Designing a nanobody against the thioesterase YigI

The target is the bacterial medium/long-chain acyl-CoA thioesterase YigI.

Target sequence: MSAPETAPKFDFNEQVADSFLANRRKSGGLHDFLGFTTVAVGPGTMQGRFEVRDEFLTPFGNMHGGVLSAFCDHLLGTVCYPVMKEGQWAATTEFKINLTRPVTKGEVDGYATIVTMGRTQAVVRIDVHNGGRLCAMAQGTVTIMDPR

Starting nanobody, numbered sequentially along its chain: DVQLVESGGGSVQAGGSLRLSCAASGKNLNLEAVGWFRQAPGKEREGVAAGKAGFAIMYYADSVKGRFTVSLDNAENTVYLQMNSLKPEDTALYYCAAARDWIDDFFDAKAYAYWGQGTQVTVSS

A model of the two together, with the target as the first chain:
């Protein structure tokens, strides 16, 4: 079973993909603090994962939606790198998230798919599951820039 | 318009291993989800391992975690289920399933539109 055919054809850089899969410690930063890891990378696709911790919960016992927002922003900011030209960099321009189910514990997986990719922009869709059940979905725009 | 064919079932002693295969064929193999389900006599069909199509990491039922592993062969449009340390409780008819539409819960069998005919796994003590 292959990736959706609506994805553009990509020049996939396996070395860049392998660097994400290695999950090397990054010096601090929000993604490292929240425990975001990369668990799969394909042409135009990326799967991230993190474990819910008690520190993520609101006083009512549900995970703060801001954690899911940070996760989606992280995936938006990274999914294009294995398919961008060498030396380019990417930044999230905007996204919308819908929080569809409360999260209290366990693993959270994000499935990012590049829907379209042009010279300077990409549109990315993200589905987020907790224990195999959808808990959020997002769509956003990534700006792709040449080095200065 | 998607056909799924399972193979690899059989009889094995407890503690043994089996490897199931699910070959997909047909037009437009753009799928959203793929999974393995099983049904023992007198029980409801249950999810064994399932996840988003094209992604390597699956969700596993607690009863099989650490013993069962899914792998993909995208070139052959084939999904495998490696079953190790088999127990009599694993005796069931095993189905491969796929969905083309968006899925809320990977373990919700009703969300899957395409099913194989099943392959029997029998684990004797």
């Amino acid at each position: 079973m292959s990736a959706p055919e609506t994805a553009p054809k990509f020049d996939f850089n396996e070395q860049v993909a392998d660097s994400f899969l290695a999950n090397r410690r990054k010096s601090g930063g929000l993604h490292d603090f929240l425990g975001f890891t990369t668990v799969a990378v394909g042409p135009g696709t990326m799967q991230g994962r993190f474990e819910v911790r008690d520190e993520f919960l609101t006083p009512f016992g549900n995970m703060h939606g801001g954690v899911l927002s940070a996760f989606c922003d992280h995936l938006l900011g990274t999914v294009c790198y294995p398919v961008m030209k060498e030396g380019q960099w990417a930044a999230t321009t905007e996204f919308k998230i819908n929080l569809t189910r409360p999260v209290t514990k366990g693993e959270v997986d994000g499935y990012a798919t590049i829907v379209t990719m042009g010279r300077t922009q990409a549109v990315v869709r993200i589905d987020v599951h907790n224990g195999g059940r959808l808990c959020a979905m997002a769509q956003g725009t990534v700006t792709i820039m040449d080095p200065r | 318009d998607v056909q799924l064919v399972e193979s690899g079932g059989g009889s094995v002693q407890a503690g043994g291993s089996l490897r199931l295969s699910c070959a997909a064929s047909g037009k437009n193999l753009n799928l959203e989800a793929v999974g393995w389900f099983r049904q023992a006599p007198g029980k409801e069909r249950e999810g064994v391992a399932a996840g988003k199509a094209g992604f390597a990491i699956m969700y596993y039922a607690d009863s099989v975690k650490g013993r069962f592993t899914v792998s993909l062969d995208n070139a052959e449009n084939t999904v495998y289920l490696q079953m190790n340390s088999l127990k009599p409780e694993d005796t069931a008819l095993y189905y491969c399933a796929a969905a083309r539409d968006w899925i809320d819960d990977f373990f919700d069998a009703k969300a899957y539109a395409y099913w194989g005919q099943g392959t029997q796994v029998t684990v004797s003590s």

All structures and binding outcomes here come from computed models of the complex, and none is measured.

Which way does D104W+F106S in the nanobody shift predicted affinity? Downward; affinity likely drops. In CDR3, an acidic side chain becomes a large aromatic one, and a phenyl ring gives way to a small polar group. Neither the start nor the mutant can be placed reliably on YigI, so no contact explains the drop. The start remains the running best.

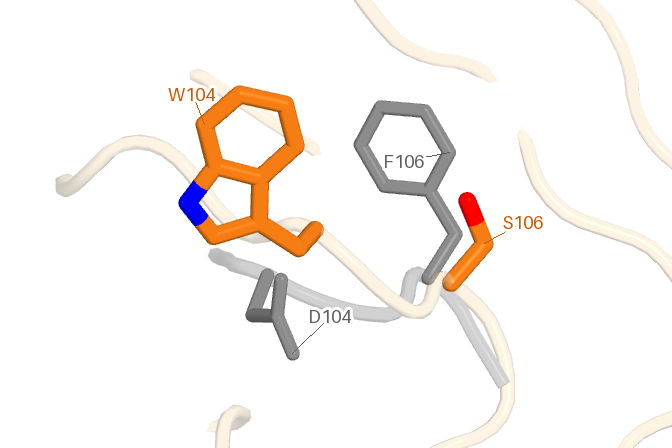
D104W+F106S, with the old binder laid onto the new pose, old side chains in gray and new ones in orange; target residues, blue in close-ups, are too distant to be drawn here. Each close-up shows one of several predicted models, with close polar atoms joined by dashes; the text follows the consensus of the predictions, so the two can differ.

What is the likely effect of K52V+Y59L? Likely a loss in binding. CDR2 trades a positive charge and an aromatic ring for two branched hydrophobic side chains. The nanobody's position on the target stays uncertain, and the loss cannot be assigned to either substitution alone.

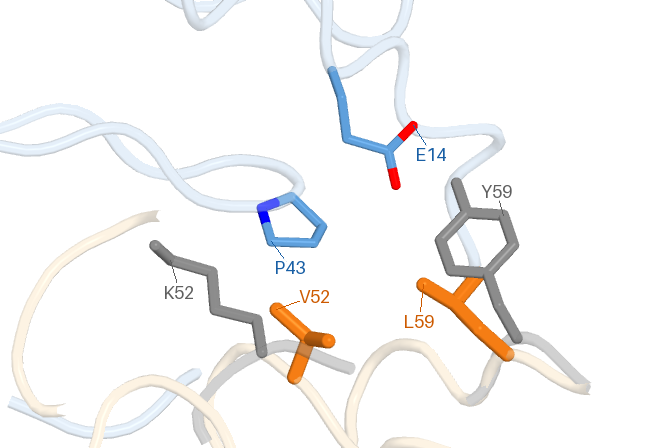
K52V+Y59L, with the old binder laid onto the new pose, and target residues E14 and P43.

Which is predicted to bind more strongly, N30H+E32S or the running best? The running best. These substitutions bring an imidazole ring into CDR1 and remove a negative charge from it. The modelled complex is still too uncertain to show why that is unfavorable.

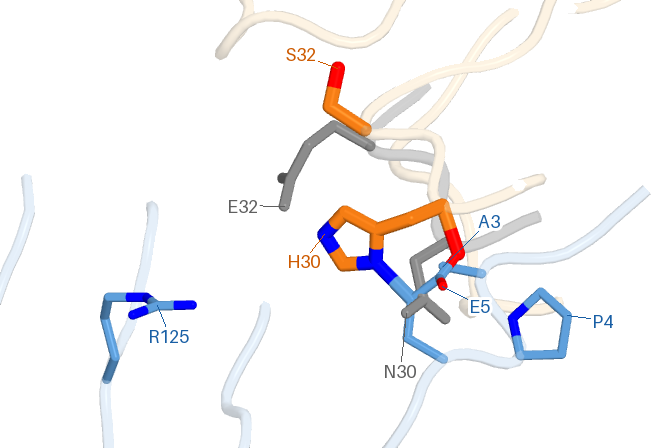
N30H+E32S with target residues A3, P4, E5 and R125.

Is predicted binding preserved, improved or reduced after F55Y+D104L? Reduced. The ring at position 55 in CDR2 gains a hydroxyl, while a CDR3 aspartate becomes a hydrophobic leucine. Both mutants that replace D104 fare worse, but each has a second substitution and neither has dependable contacts.

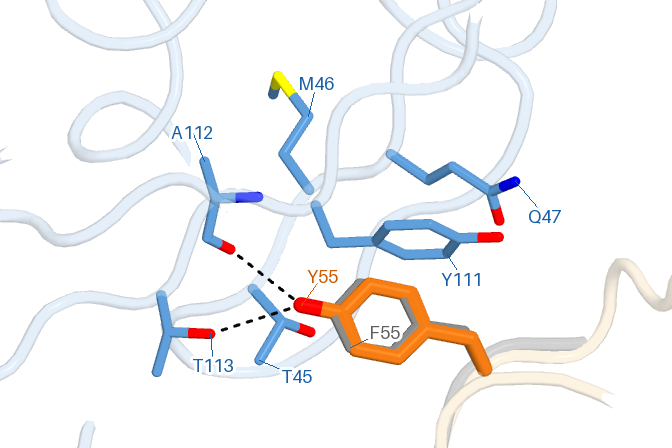
F55Y with target residues T45, M46, Q47, Y111, A112 and T113.

Is binding expected to be preserved in the M58F mutant? No, it is predicted to fall. A flexible methionine in CDR2 becomes a rigid, bulkier phenylalanine. With no settled binding mode before or after, the cause remains open.

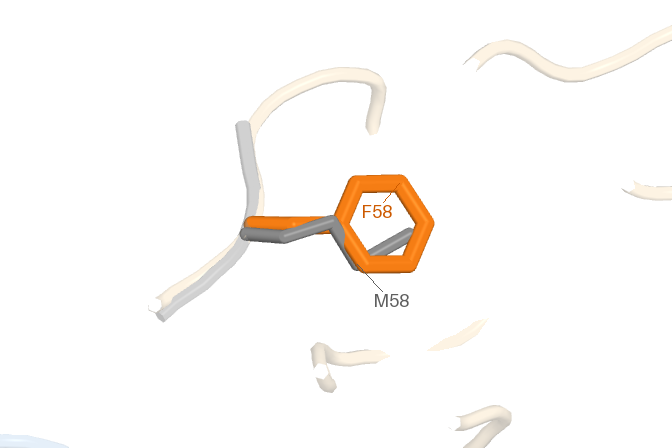
M58F, with no target residue near enough to be drawn.

In which direction does K52N move predicted affinity? Downward. A long, positively charged CDR2 side chain becomes a short, neutral amide. This substitution comes alone, so it suggests that the lysine is useful, although the models cannot yet identify a partner for it with confidence.

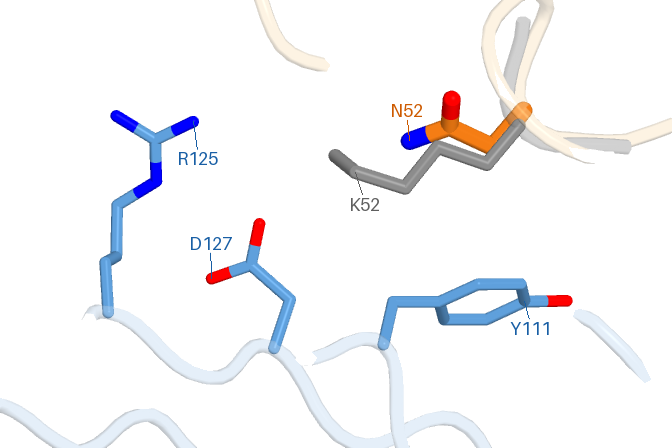
K52N with target residues Y111, R125 and D127.

What is L29I+G54S likely to do? It likely weakens binding. Isoleucine moves a branch point closer to the CDR1 backbone, and serine replaces a flexible glycine in CDR2. Either could alter a loop's shape, but the placement on YigI is too doubtful to support an explanation.

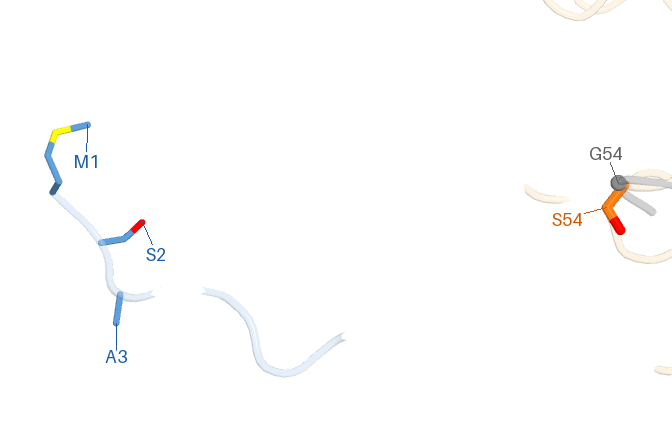
G54S with target residues M1, S2 and A3.

How does F106T rank against the running best? The running best is predicted to bind more strongly. A CDR3 aromatic ring is again replaced by a small polar side chain, this time alone. That hints that the ring is worth keeping, though there are no trustworthy contacts to compare.

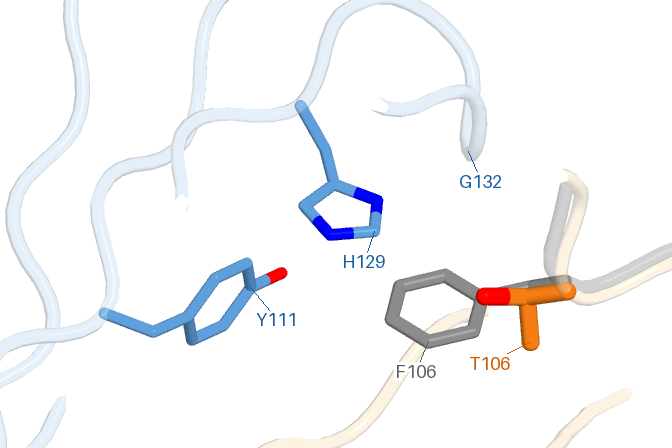
F106T with target residues Y111, H129 and G132.

Does F55L preserve, improve or reduce modelled binding? It reduces it. Leucine keeps this CDR2 position hydrophobic but lacks the broad, flat face of phenylalanine. The complex remains poorly defined, leaving the reason unclear, and the start is still the running best.

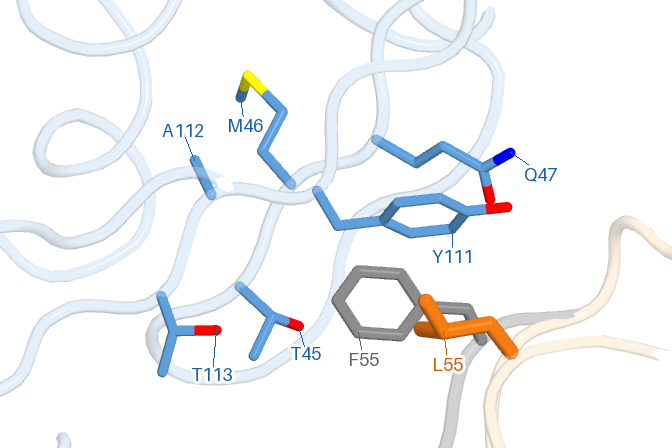
F55L with target residues T45, M46, Q47, Y111, A112 and T113.

Is predicted binding preserved in the Y59I mutant? Preserved and greatly improved. With tyrosine at this CDR2 position the nanobody has no reliable placement; with isoleucine it takes up a defined one, in which I59 rests against D109 on a target strand.

A compact, branched side chain may fit where the longer tyrosine does not, and isoleucine also suits an extended backbone, but that contact hardly explains so large a gain. The similar leucine appears only alongside K52V, so its own effect is unknown. Y59I is carried forward as the running best.

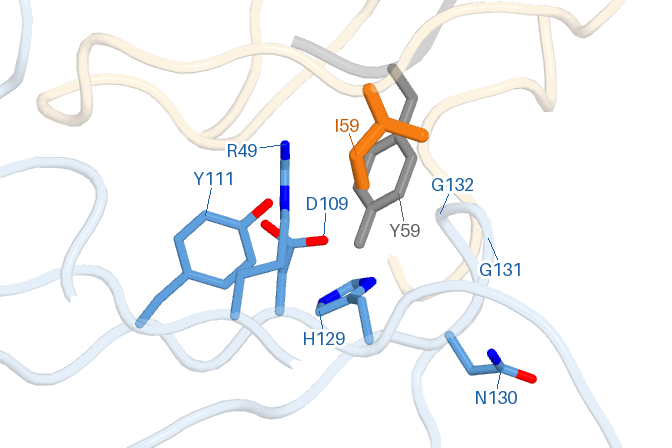
Y59I with target residues including R49, D109, Y111, H129 and G132.

With I59 in place, which way does F55L shift predicted affinity? Sharply downward. In the running best, the nanobody's F55 lies across target strand residues T45, M46, Q47, Y111 and A112. Leucine gives up that patch and touches target A40 instead.

The nanobody also loses the salt bridge from K52 to target D127 and the backbone hydrogen bond from I57 to target Q47, and a new contact between I59 and target G132 does not compensate. The ring probably holds CDR2 in position for its neighbors, and F55 stays.

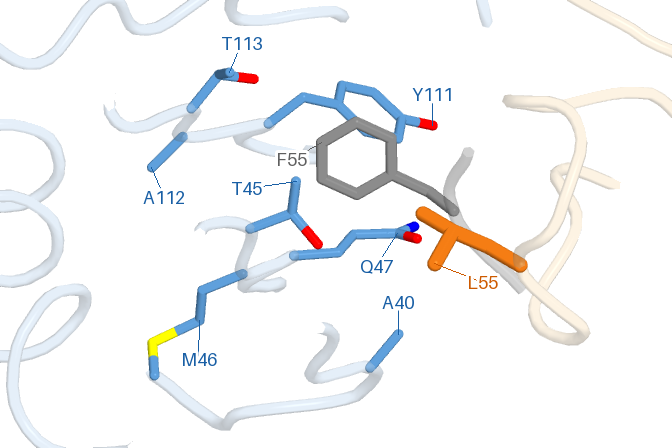
F55L with target residues A40, T45, M46, Q47, Y111, A112 and T113.

What is the likely effect of A53V? Likely a loss in binding. This CDR2 alanine has no consistent target contact, whereas valine reaches S2 and A3 at the target's N-terminus, and the nanobody's I59 picks up target G132. These added contacts do not explain the loss. A chain end may be too mobile to offer much, or valine may crowd the loop.

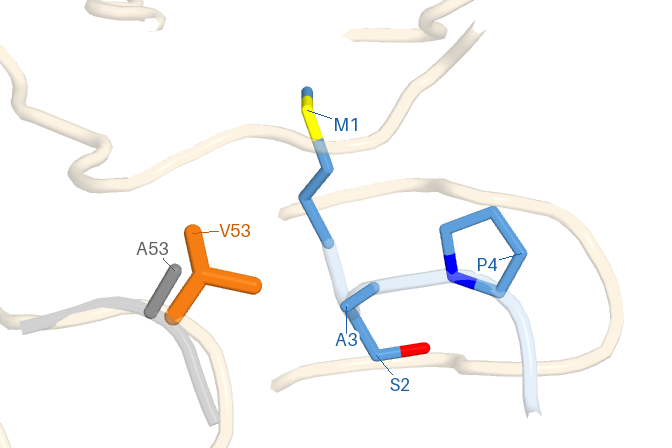
A53V with target residues M1, S2, A3 and P4.

Which binds more strongly in the models, G54K+R100S or the running best? The mutant appears stronger. In CDR2, G54 only grazes target A3 and T45, and lysine makes no lasting contact. In CDR3, neither arginine nor serine at position 100 holds on to the target.

The new contacts lie elsewhere: the nanobody's K52 now presses against target D127, and its I59 meets target G132. The benefit may therefore come indirectly through loop shape, and neither substitution can be credited alone. Both join Y59I in the running best.

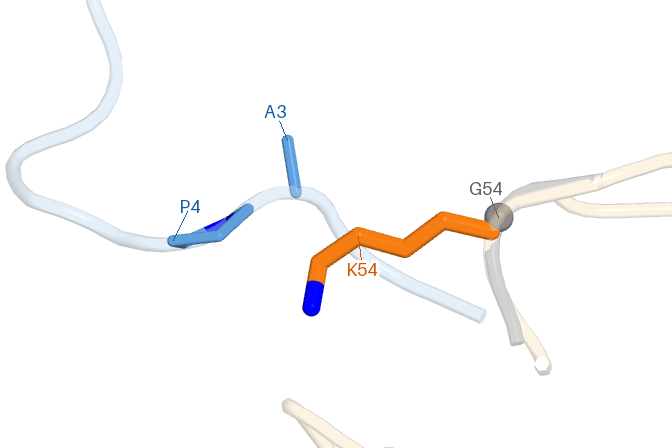
G54K with target residues A3 and P4.

Is predicted binding preserved, improved or reduced following M58E+W102R? Greatly reduced. Beforehand, M58 in CDR2 makes a backbone hydrogen bond to target R49, while W102 in CDR3 hydrogen bonds to target D127 and leans on target L134. Afterwards, E58 and R102 form salt bridges with target R49 and D127 respectively, but R102 also sits near the like charge of target R125.

The interface rearranges around them. The nanobody's I57 loses its contact with target V39 and its backbone bond to target Q47, and I59 leaves target D109. The nanobody's A56 gains a backbone bond to that same Q47, and its D104 pairs with target R101. Salt bridges must pay for stripping water from their charges, and these seem a poor exchange for the original fit, though the two substitutions cannot be judged separately.

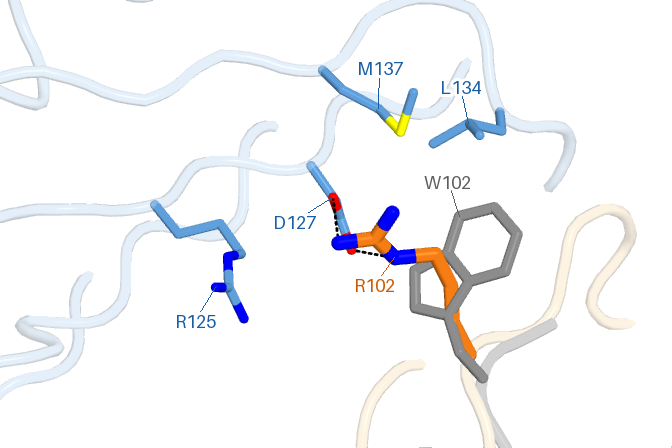
W102R with target residues R125, D127, L134 and M137.

Does the L29R+F55W mutant preserve predicted binding? No, it falls steeply. L29 in CDR1 just brushes target S2, and arginine finds no steady partner. In CDR2, tryptophan covers target T45, M46, Q47 and Y111, as phenylalanine does in the running best. The contacts thus leave the loss unexplained: the larger ring may fit less comfortably, or arginine may disturb CDR1. Neither substitution is kept.

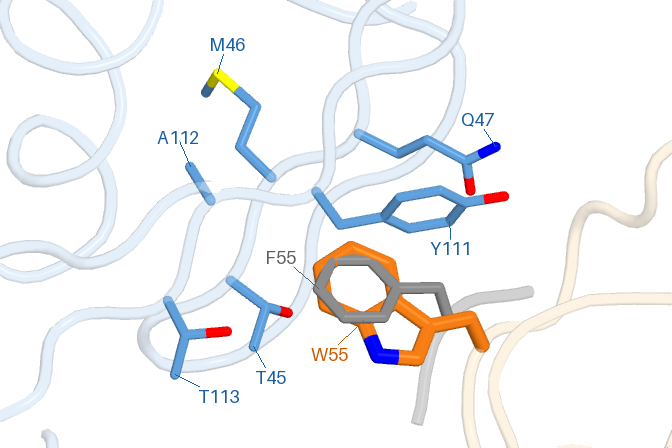
F55W with target residues T45, M46, Q47, Y111, A112 and T113.

Which way does K52Y move predicted affinity? Downward, by a large margin. The nanobody's K52 lies against target Y111 and D127 and forms a salt bridge with the latter. With tyrosine, the nanobody no longer has a dependable position on YigI. Lysine plausibly suits this site because it offers both a slender hydrocarbon stem and a positive tip, a combination that the earlier valine and asparagine also lack.

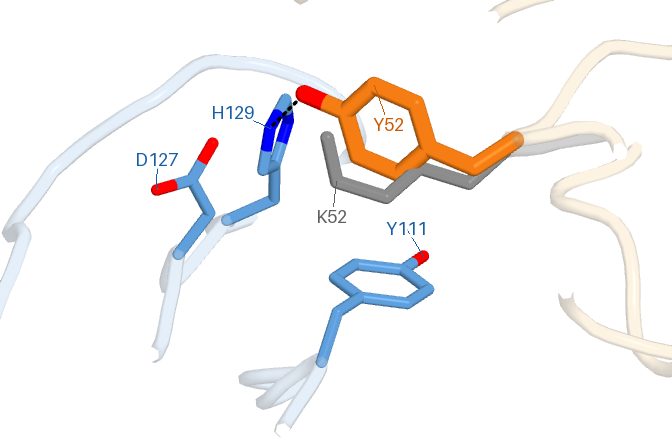
K52Y with target residues Y111, D127 and H129.

What effect is I57S likely to have? Likely a gain in binding. Isoleucine at this CDR2 position touches target V39 and makes a backbone hydrogen bond to target Q47. Serine keeps both interactions and adds a hydrogen bond to target R49, while the nanobody's F55 regains contact with target A112. A small hydroxyl-bearing side chain seems better matched to this partly polar surface, and I57S is carried forward.

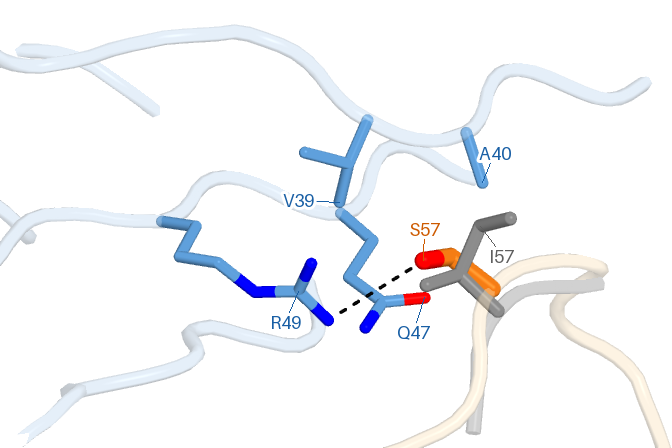
I57S with target residues V39, A40, Q47 and R49.

Which design is best overall? It is G54K+I57S+Y59I+R100S, which has a confidently modelled interface and is predicted to bind far better than the start.

Final sequence: DVQLVESGGGSVQAGGSLRLSCAASGKNLNLEAVGWFRQAPGKEREGVAAGKAKFASMIYADSVKGRFTVSLDNAENTVYLQMNSLKPEDTALYYCAAASDWIDDFFDAKAYAYWGQGTQVTVSS

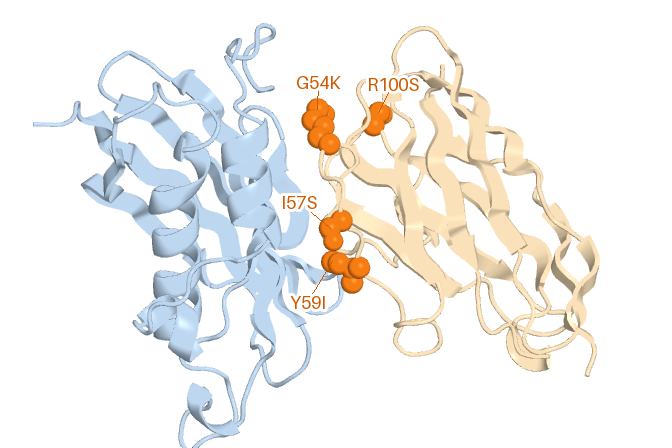
The whole final complex, with the target in pale blue, the binder in pale orange and the side chains that differ from the start as orange spheres.

What does YigI want from a binder? The predictions favor a nanobody whose CDR2 lies against the target's strands. They favor lysine at 52 for target Y111 and D127, and phenylalanine at 55 for the patch formed by target T45, M46, Q47, Y111 and A112. A small polar serine at 57 suits target V39, Q47 and R49, with the neighboring M58 making a backbone bond to target R49. A compact isoleucine at 59 fits against target D109 and G132.

CDR3 completes the modelled interface. Its W102 meets target D127 and L134, and its F106 rests on target Y111, H129 and G132, so aromatic side chains appear to suit both positions. The backbones of the nanobody's D104 and F106 bond to those of target L134 and G132. Salt bridges join its D105 to target R133 and its framework K65 to target E107, although no mutant tests either pair.

The predictions argue against removing the nanobody's charge at 52, replacing its rings at 55 and 106 with smaller side chains, keeping tyrosine at 59 or enlarging A53 to valine. Larger rings at 55, hydrophobic residues at 104 and new charges at 58 and 102 also fare poorly, though only paired substitutions test them. Overall, the predictions favor changes that keep CDR2's packing and backbone hydrogen bonds intact over those that add salt bridges at their expense.